# Mutating a minibinder against Paenibacillus FliJ

The starting design was a 77-residue minibinder that laid its first and fourth helices against the flagellar protein FliJ from Paenibacillus. All structures and binding changes described here were computed, and none was measured at the bench.

Target sequence: MRGFQYALQKVLDLKTNEKKQAEWILSEAVGDLMTKESQLQQCTADLLHAREELQRHVDARASASSLQVWQQYIAYMESQVDLANERVSAAEANVQNKQGELAVRMTDEKVWTKAREKAEAQFNQQLAAWEQNELDELATVRYHMAAR

Starting binder: MSELQKLVIALIDARLLFVENPEHRRKLRRMKRAAPRMGDRALKREFMRLLEELAREEKDPETQIIVRTSREVIAAQ

Backbone model:
């Protein structure tokens, strides 16, 4: 029995490959986000440690000028955390963008898969009709031969 | 038949699987009949024009995807 061969299989394969490429690109964006989150976590931990050090200097009654230097350092560390937060936010937006691109490619592939399924169903219907006609023709020949 | 003629006919058959509008079906069938007798440059031009017309008139997302992909594939020829 002759099997179904889809005339546009190359088009479907192209859409599958585009989806796979979008999956890889999304995976890279997620990895970048994870890196940025780790950096934010480190900056936040460093800031918390610096605040603890300042408190110990306050408890030890350090000079006003010494405390002012520590406060300037903490302000710097706070700005570094803000920058890390901005980088996380940018990476999150990029992940959302790549998720949207993947959704488009998934929908494209699904539509072309449906087109292939419909073409295959038509082929199978035509084949079934042809096979039934062959059986009817054989039955007609056998009937005429028996009537002799 | 040229590779372009075969591709256009296959794309028309794929589109006909989804289209219900009788006018659109008639236009697609007319192009399918004419394609084997058209030169590649003329066929590419006329098929692209038909696809653009169908894209303007059709709101169905599945049809839009098939038409968009068909335009991309033909333009790459």
């Amino acid at each position: 029995m002759r099997g179904f061969q889809y005339a546009l299989q190359k088009v479907l394969d192209l859409k599958t490959n585009e989806k796979k490429q979008a999956e890889w690109i999304l995976s890279e964006a997620v990895g970048d986000l994870m890196t940025k989150e780790s950096q934010l976590q480190q900056c936040t931990a460093d800031l918390l440690h610096a605040r603890e050090e300042l408190q110990r200097h306050v408890d030890a009654r350090a000079s006003a000028s010494s405390l002012q230097v520590w406060q300037q350092y903490i302000a710097y560390m706070e700005s570094q955390v803000d920058l890390a937060n901005e980088r996380v936010s940018a990476a999150e937006a990029n992940v959302q963008n790549k998720q949207g691109e993947l959704a488009v490619r998934m929908t494209d592939e699904k539509v072309w898969t449906k087109a292939r399924e419909k073409a295959e169903a038509q082929f199978n219907q035509q084949l079934a009709a042809w096979e039934q006609n062959e059986l009817d023709e054989l039955a007609t020949v056998r009937y005429h031969m028996a009537a002799r | 038949m040229s590779e372009l003629q075969k591709l256009v006919i296959a794309l028309i058959d794929a589109r006909l699987l989804f289209v219900e509008n009788p006018e659109h079906r008639r236009k697609l069938r007319r192009m399918k009949r004419a394609a084997p007798r058209m030169g590649d440059r003329a066929l590419k031009r006329e098929f692209m024009r038909l696809l653009e017309e169908l894209a303007r008139e059709e709101k169905d997302p599945e049809t839009q995807i098939i038409v968009r992909t068909s335009r991309e594939v033909i333009a790459a020829q």

On binder helix 1, A10 and L11 rested on the target's loop residue L8, while L17 and F18 covered target K114, A115, K118 and A119. On helix 4, I65, I66 and T69 sat around target V111 and W112. Binder E62, R68 and E72 formed salt bridges with target K114, D108 and K15, respectively. Every mutation was made in the binder, on the best design so far, called the template.

## The two contact helices

The first variant combined L7A, L11G and V73Y. Binder L11 had leaned on target L8, while L7 and V73 only grazed target L8 and V11, respectively. The predicted effect was to reduce binding sharply relative to the template. No reliable complex emerged. Lost hydrophobic surface, a helix-loosening glycine or the bulky tyrosine could each have contributed.

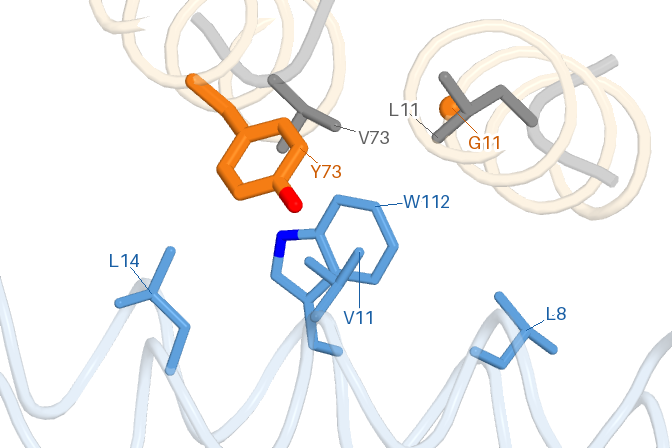
V73Y and L11G near target L8, V11, L14 and W112, with old side chains gray, new ones orange and target residues blue. These views use one predicted model apiece and draw its polar contacts as dashes; the discussion ignores those that don't recur across predictions.

R68Y replaced the helix 4 arginine that paired with target D108 and lay near the like-charged target R105. With it, the binder was expected to hold the target far less avidly. Its placement became uncertain, perhaps because a rigid aromatic ring fitted poorly in this charged patch.

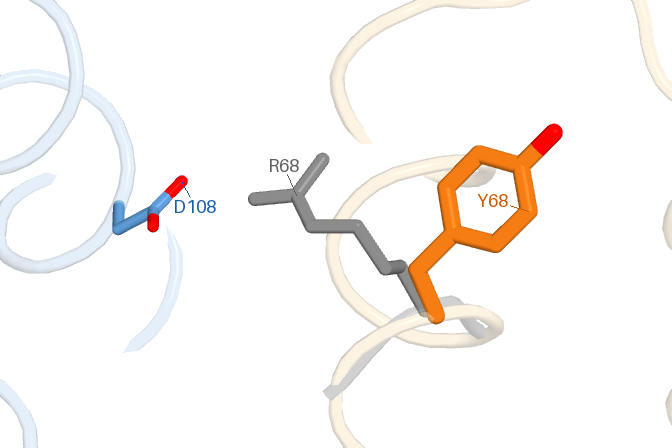
R68Y beside target D108.

E62D, T69E and V73M all fell on helix 4. Binder E62 had touched target V111 and paired with K114, T69 had met target K15 and hydrogen-bonded to W112, and V73 had brushed target V11. In predicted binding, this was a long step backward from the template. With no dependable structure, this variant alone could not single out a cause.

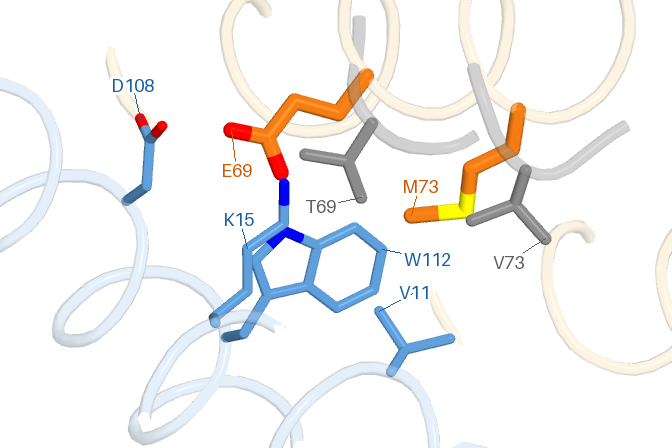
T69E and V73M among target V11, K15, D108 and W112.

A10H, L17F and V73W enlarged three side chains. Binder A10 had touched target L8, V73 had skimmed target V11, and L17 had covered target A115, K118 and A119, with a backbone hydrogen bond to K118. The set was predicted to be detrimental to binding. H10 reached target A7 and L8, and W73 spread over target K10, V11 and L14. F17 gained target Q122 but lost A115 and the hydrogen bond, so wider coverage may have come at the cost of fit.

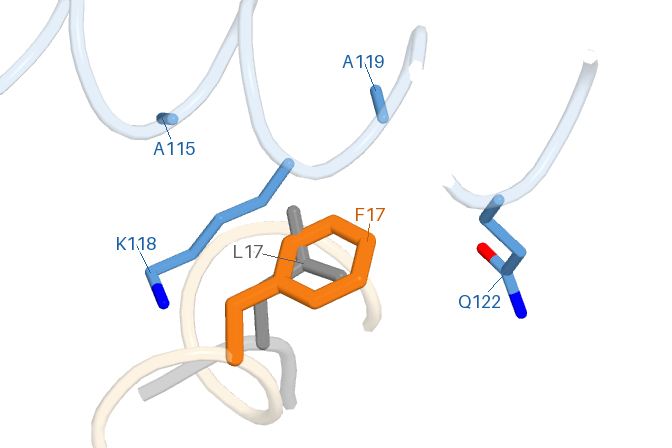
L17F against target A115, K118, A119 and Q122.

## Around target V111 and W112

The next variant carried I66A, T69D and E72P. Binder I66 had lain against target V111 and W112, T69 against target K15 and W112, and E72 had paired with K15. The modelled binder was likely much looser than the template and found no settled position. Plausible causes included thinner hydrophobic packing, a charge beside the tryptophan and a proline within the helix.

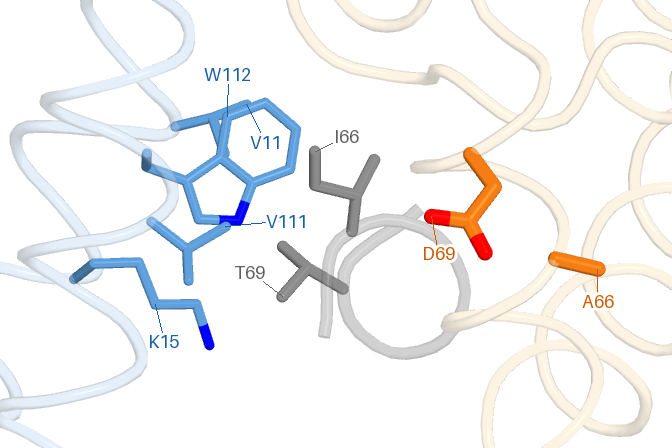
T69D and I66A, overlaid on the template's pose, with target V11, K15, V111 and W112.

I65A came with T69E and V73M. Binder I65 had spanned target T107, D108 and V111, T69 had bonded to target W112, and V73 had lain at the edge of target V11. The computed verdict was that binding worsened greatly. The complex was too uncertain to read, and the loss of the isoleucine could not be separated from the other mutations.

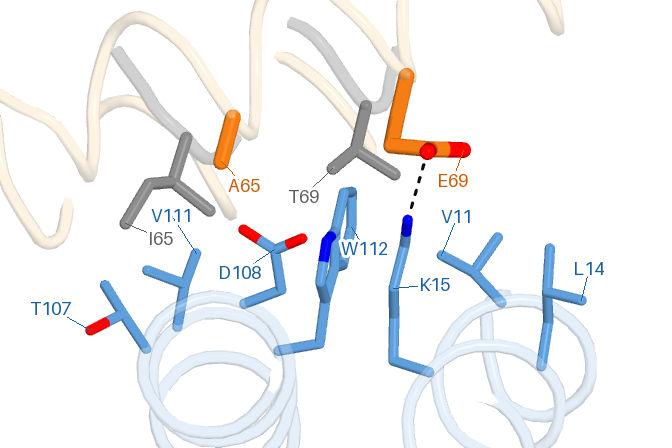
T69E and I65A with target residues including K15, T107, D108, V111 and W112.

F18W, E62Q and E72N enlarged the ring lying on target K114, A115 and K118 and neutralized the acids paired with target K114 and K15. What this did to predicted binding was to cut it severely. No trustworthy arrangement remained, possibly through crowding by the tryptophan, loss of the salt bridges, or both.

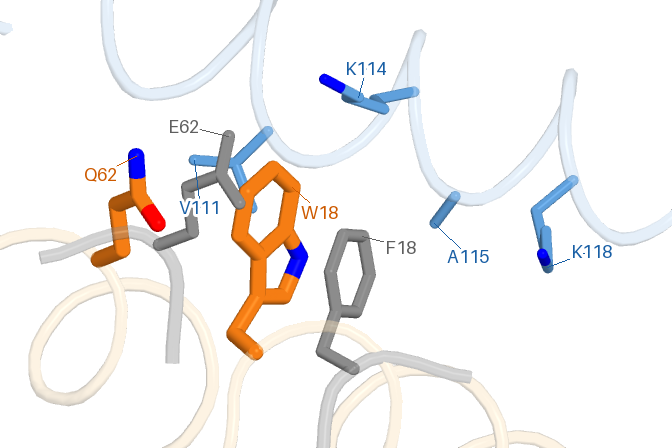
F18W and E62Q near target V111, K114, A115 and K118.

T69E alone replaced the threonine that nestled against target K15 and W112 and hydrogen-bonded to the latter. The resulting binder was predicted to bind much less avidly. It could not be placed with confidence, suggesting that this site suited a small, neutral side chain better than an acid, despite the nearby lysine. This mutation could have sufficed to sink both earlier variants containing it.

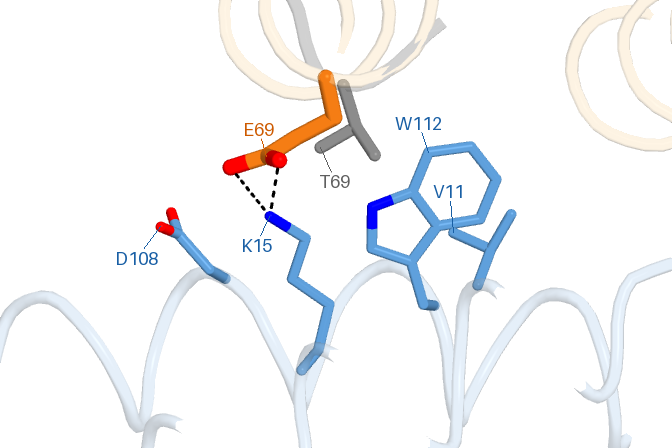
T69E among target V11, K15, D108 and W112.

## The target loop and the K114 side

L7F enlarged a helix 1 residue that had scarcely reached target L8. For modelled binding, it was a step backward from the template. F7 settled on target L8 and V11, but binder L17 lost target A119. The ring may have shifted helix 1, trading contact at one end for contact at the other.

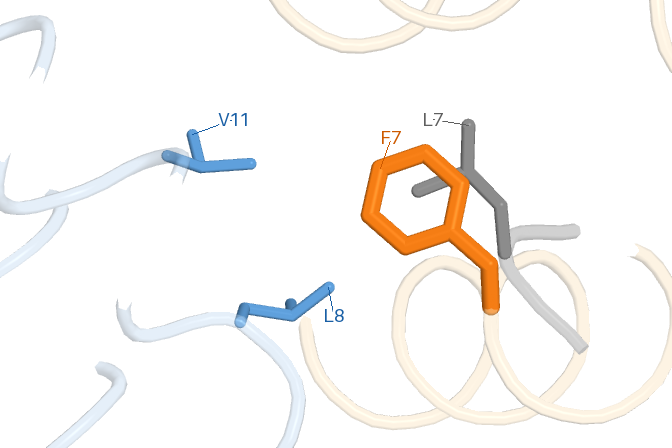
L7F beside target L8 and V11.

L11V, F18M and I65K altered residues that had rested, respectively, on target L8, around target A115, and across target T107, D108 and V111. Together they were predicted to be highly detrimental. No credible complex formed. A lysine in a hydrophobic contact or the missing aromatic ring might explain this, but no mutation was isolated.

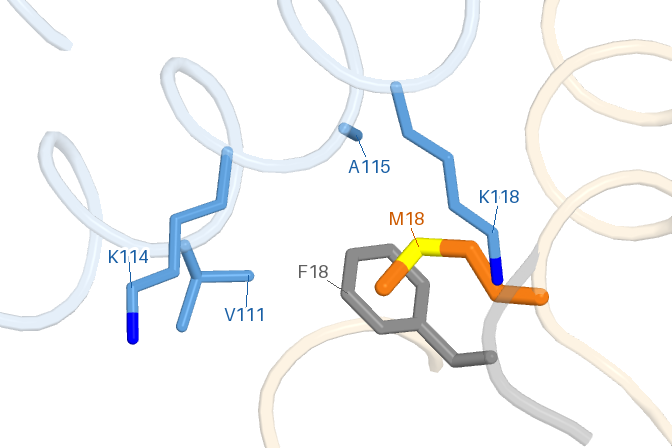
F18M near target V111, K114, A115 and K118.

E62N removed the charge from the residue that touched target V111 and paired with K114. The binder came out likely looser than the template in the prediction. N62 kept V111 but lost the salt bridge, and binder L17 slipped off target A119. The negative charge probably helped anchor this end of the interface.

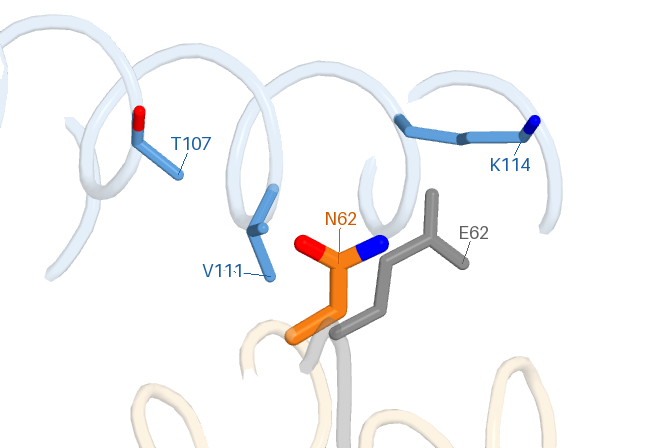
E62N with target T107, V111 and K114.

A14T changed a helix 1 alanine that had only faint contact with target Y6, L8 and W112. Computed binding improved, and this variant became the template. T14 now pressed against target W112, so the modestly larger side chain probably filled a gap beside the ring.

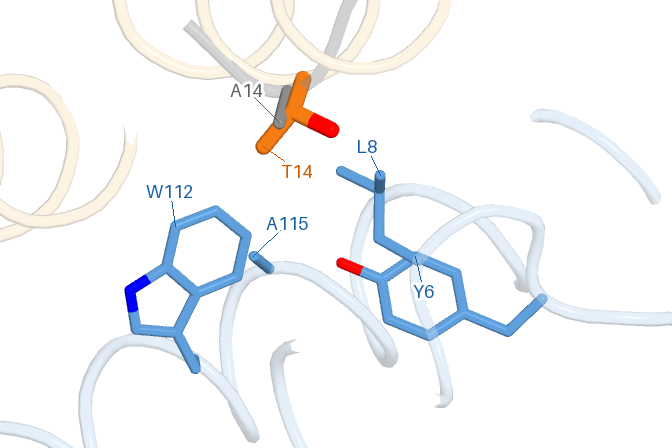
A14T among target Y6, L8, W112 and A115.

## The charged rim and positions outside the contact face

R68M replaced the arginine that paired with target D108 while lying near target K15 and R105. It did essentially nothing to predicted binding and was not kept. M68 made no lasting target contact, so relief from repulsion may have offset the lost salt bridge. This pointed to the ring as the trouble in R68Y, although the template had since changed.

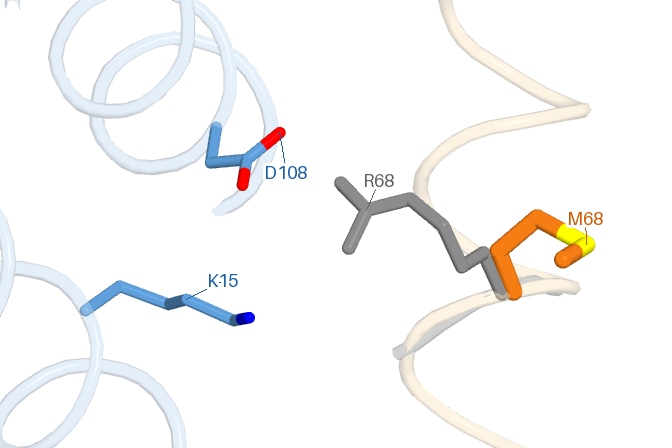
R68M near target K15 and D108.

M31L, E62D and T63I were made together. Binder M31, on helix 2, and T63, on helix 4, had no regular target contact, whereas E62 lay against target V111 and K114. With these mutations, the binder was expected to bind more avidly, and all three entered the template. D62 packed less against K114 but retained the salt bridge and V111, while L31 and I63 stayed off the target. The contacts did not explain the gain, though better packing within the binder was possible.

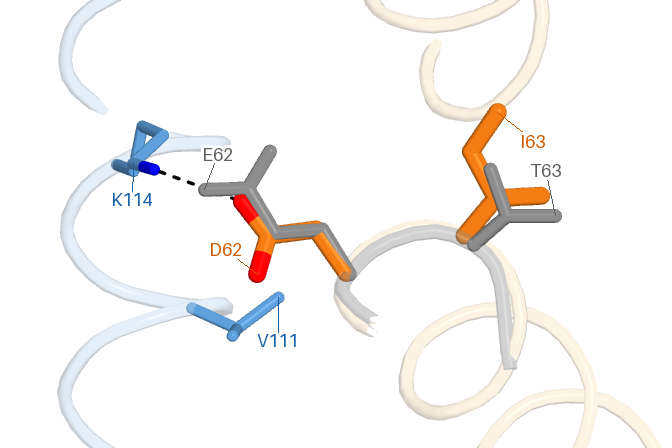
E62D and T63I with target V111 and K114.

R15L replaced a binder helix 1 arginine that made no persistent contact with the target. In predicted binding it improved on the template, and it was carried forward. L15 also stayed clear of the target, and binder L17 and V73 lost contacts they had by then made with target Q122 and V11. Any benefit was presumably indirect, perhaps a steadier helix 1.

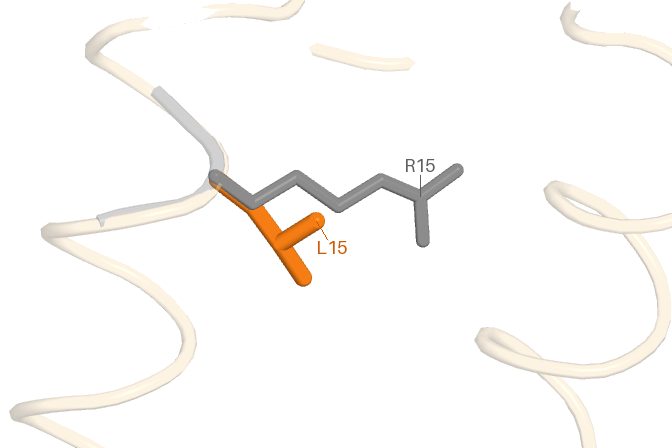
R15L in the binder, with no target residue close enough to be drawn.

D62E restored glutamate where aspartate had touched target V111 and paired with K114. It was predicted to be neutral for binding, so the template kept D62. E62 held both interactions and added packing against K114. Either acid apparently served, suggesting that the earlier three-mutation gain came from M31L, T63I or both.

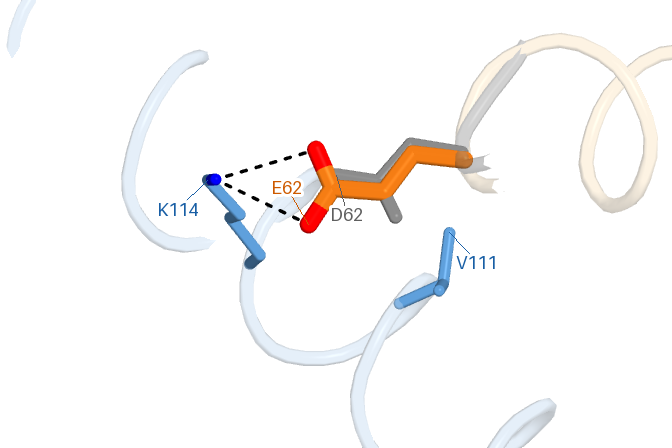
D62E beside target V111 and K114.

## The whole interface

The best design carried A14T, R15L, M31L, E62D and T63I. It was predicted to bind far better than the starting design, with a confidently modelled interface.

Final binder: MSELQKLVIALIDTLLLFVENPEHRRKLRRLKRAAPRMGDRALKREFMRLLEELAREEKDPDIQIIVRTSREVIAAQ

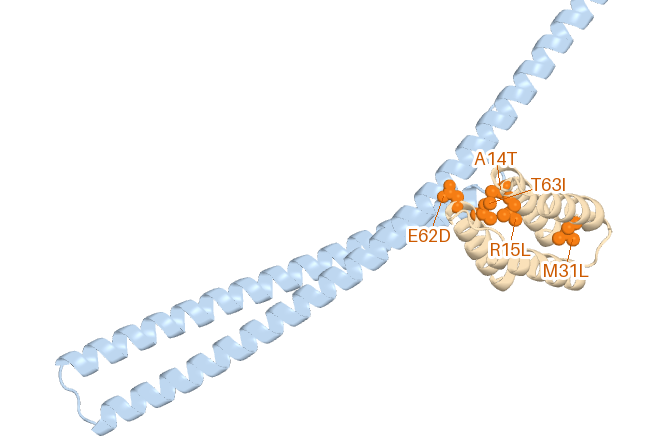
The final complex, with the target pale blue, the binder pale orange and side chains that differ from the start as orange spheres.

The predictions favored a compact, largely hydrophobic patch over target V111 and W112, made of binder I65 and I66 with small, neutral threonines at 14 and 69. They also favored an acid of either length at binder position 62, facing target K114. The best design retained A10 and L11 on target L8, L17 and F18 around target K118, and E72 opposite target K15, though none of these was tested alone. Binder position 68 accepted arginine or methionine. Away from the target, leucine at 15 was favored, as was the set containing L31 and I63.

The predictions argued against glutamate at binder position 69, tyrosine at 68, phenylalanine at 7 and loss of the charge at 62. They also disfavored combinations that trimmed the hydrophobic contacts or added large rings at the edges, even when those rings touched more of the target.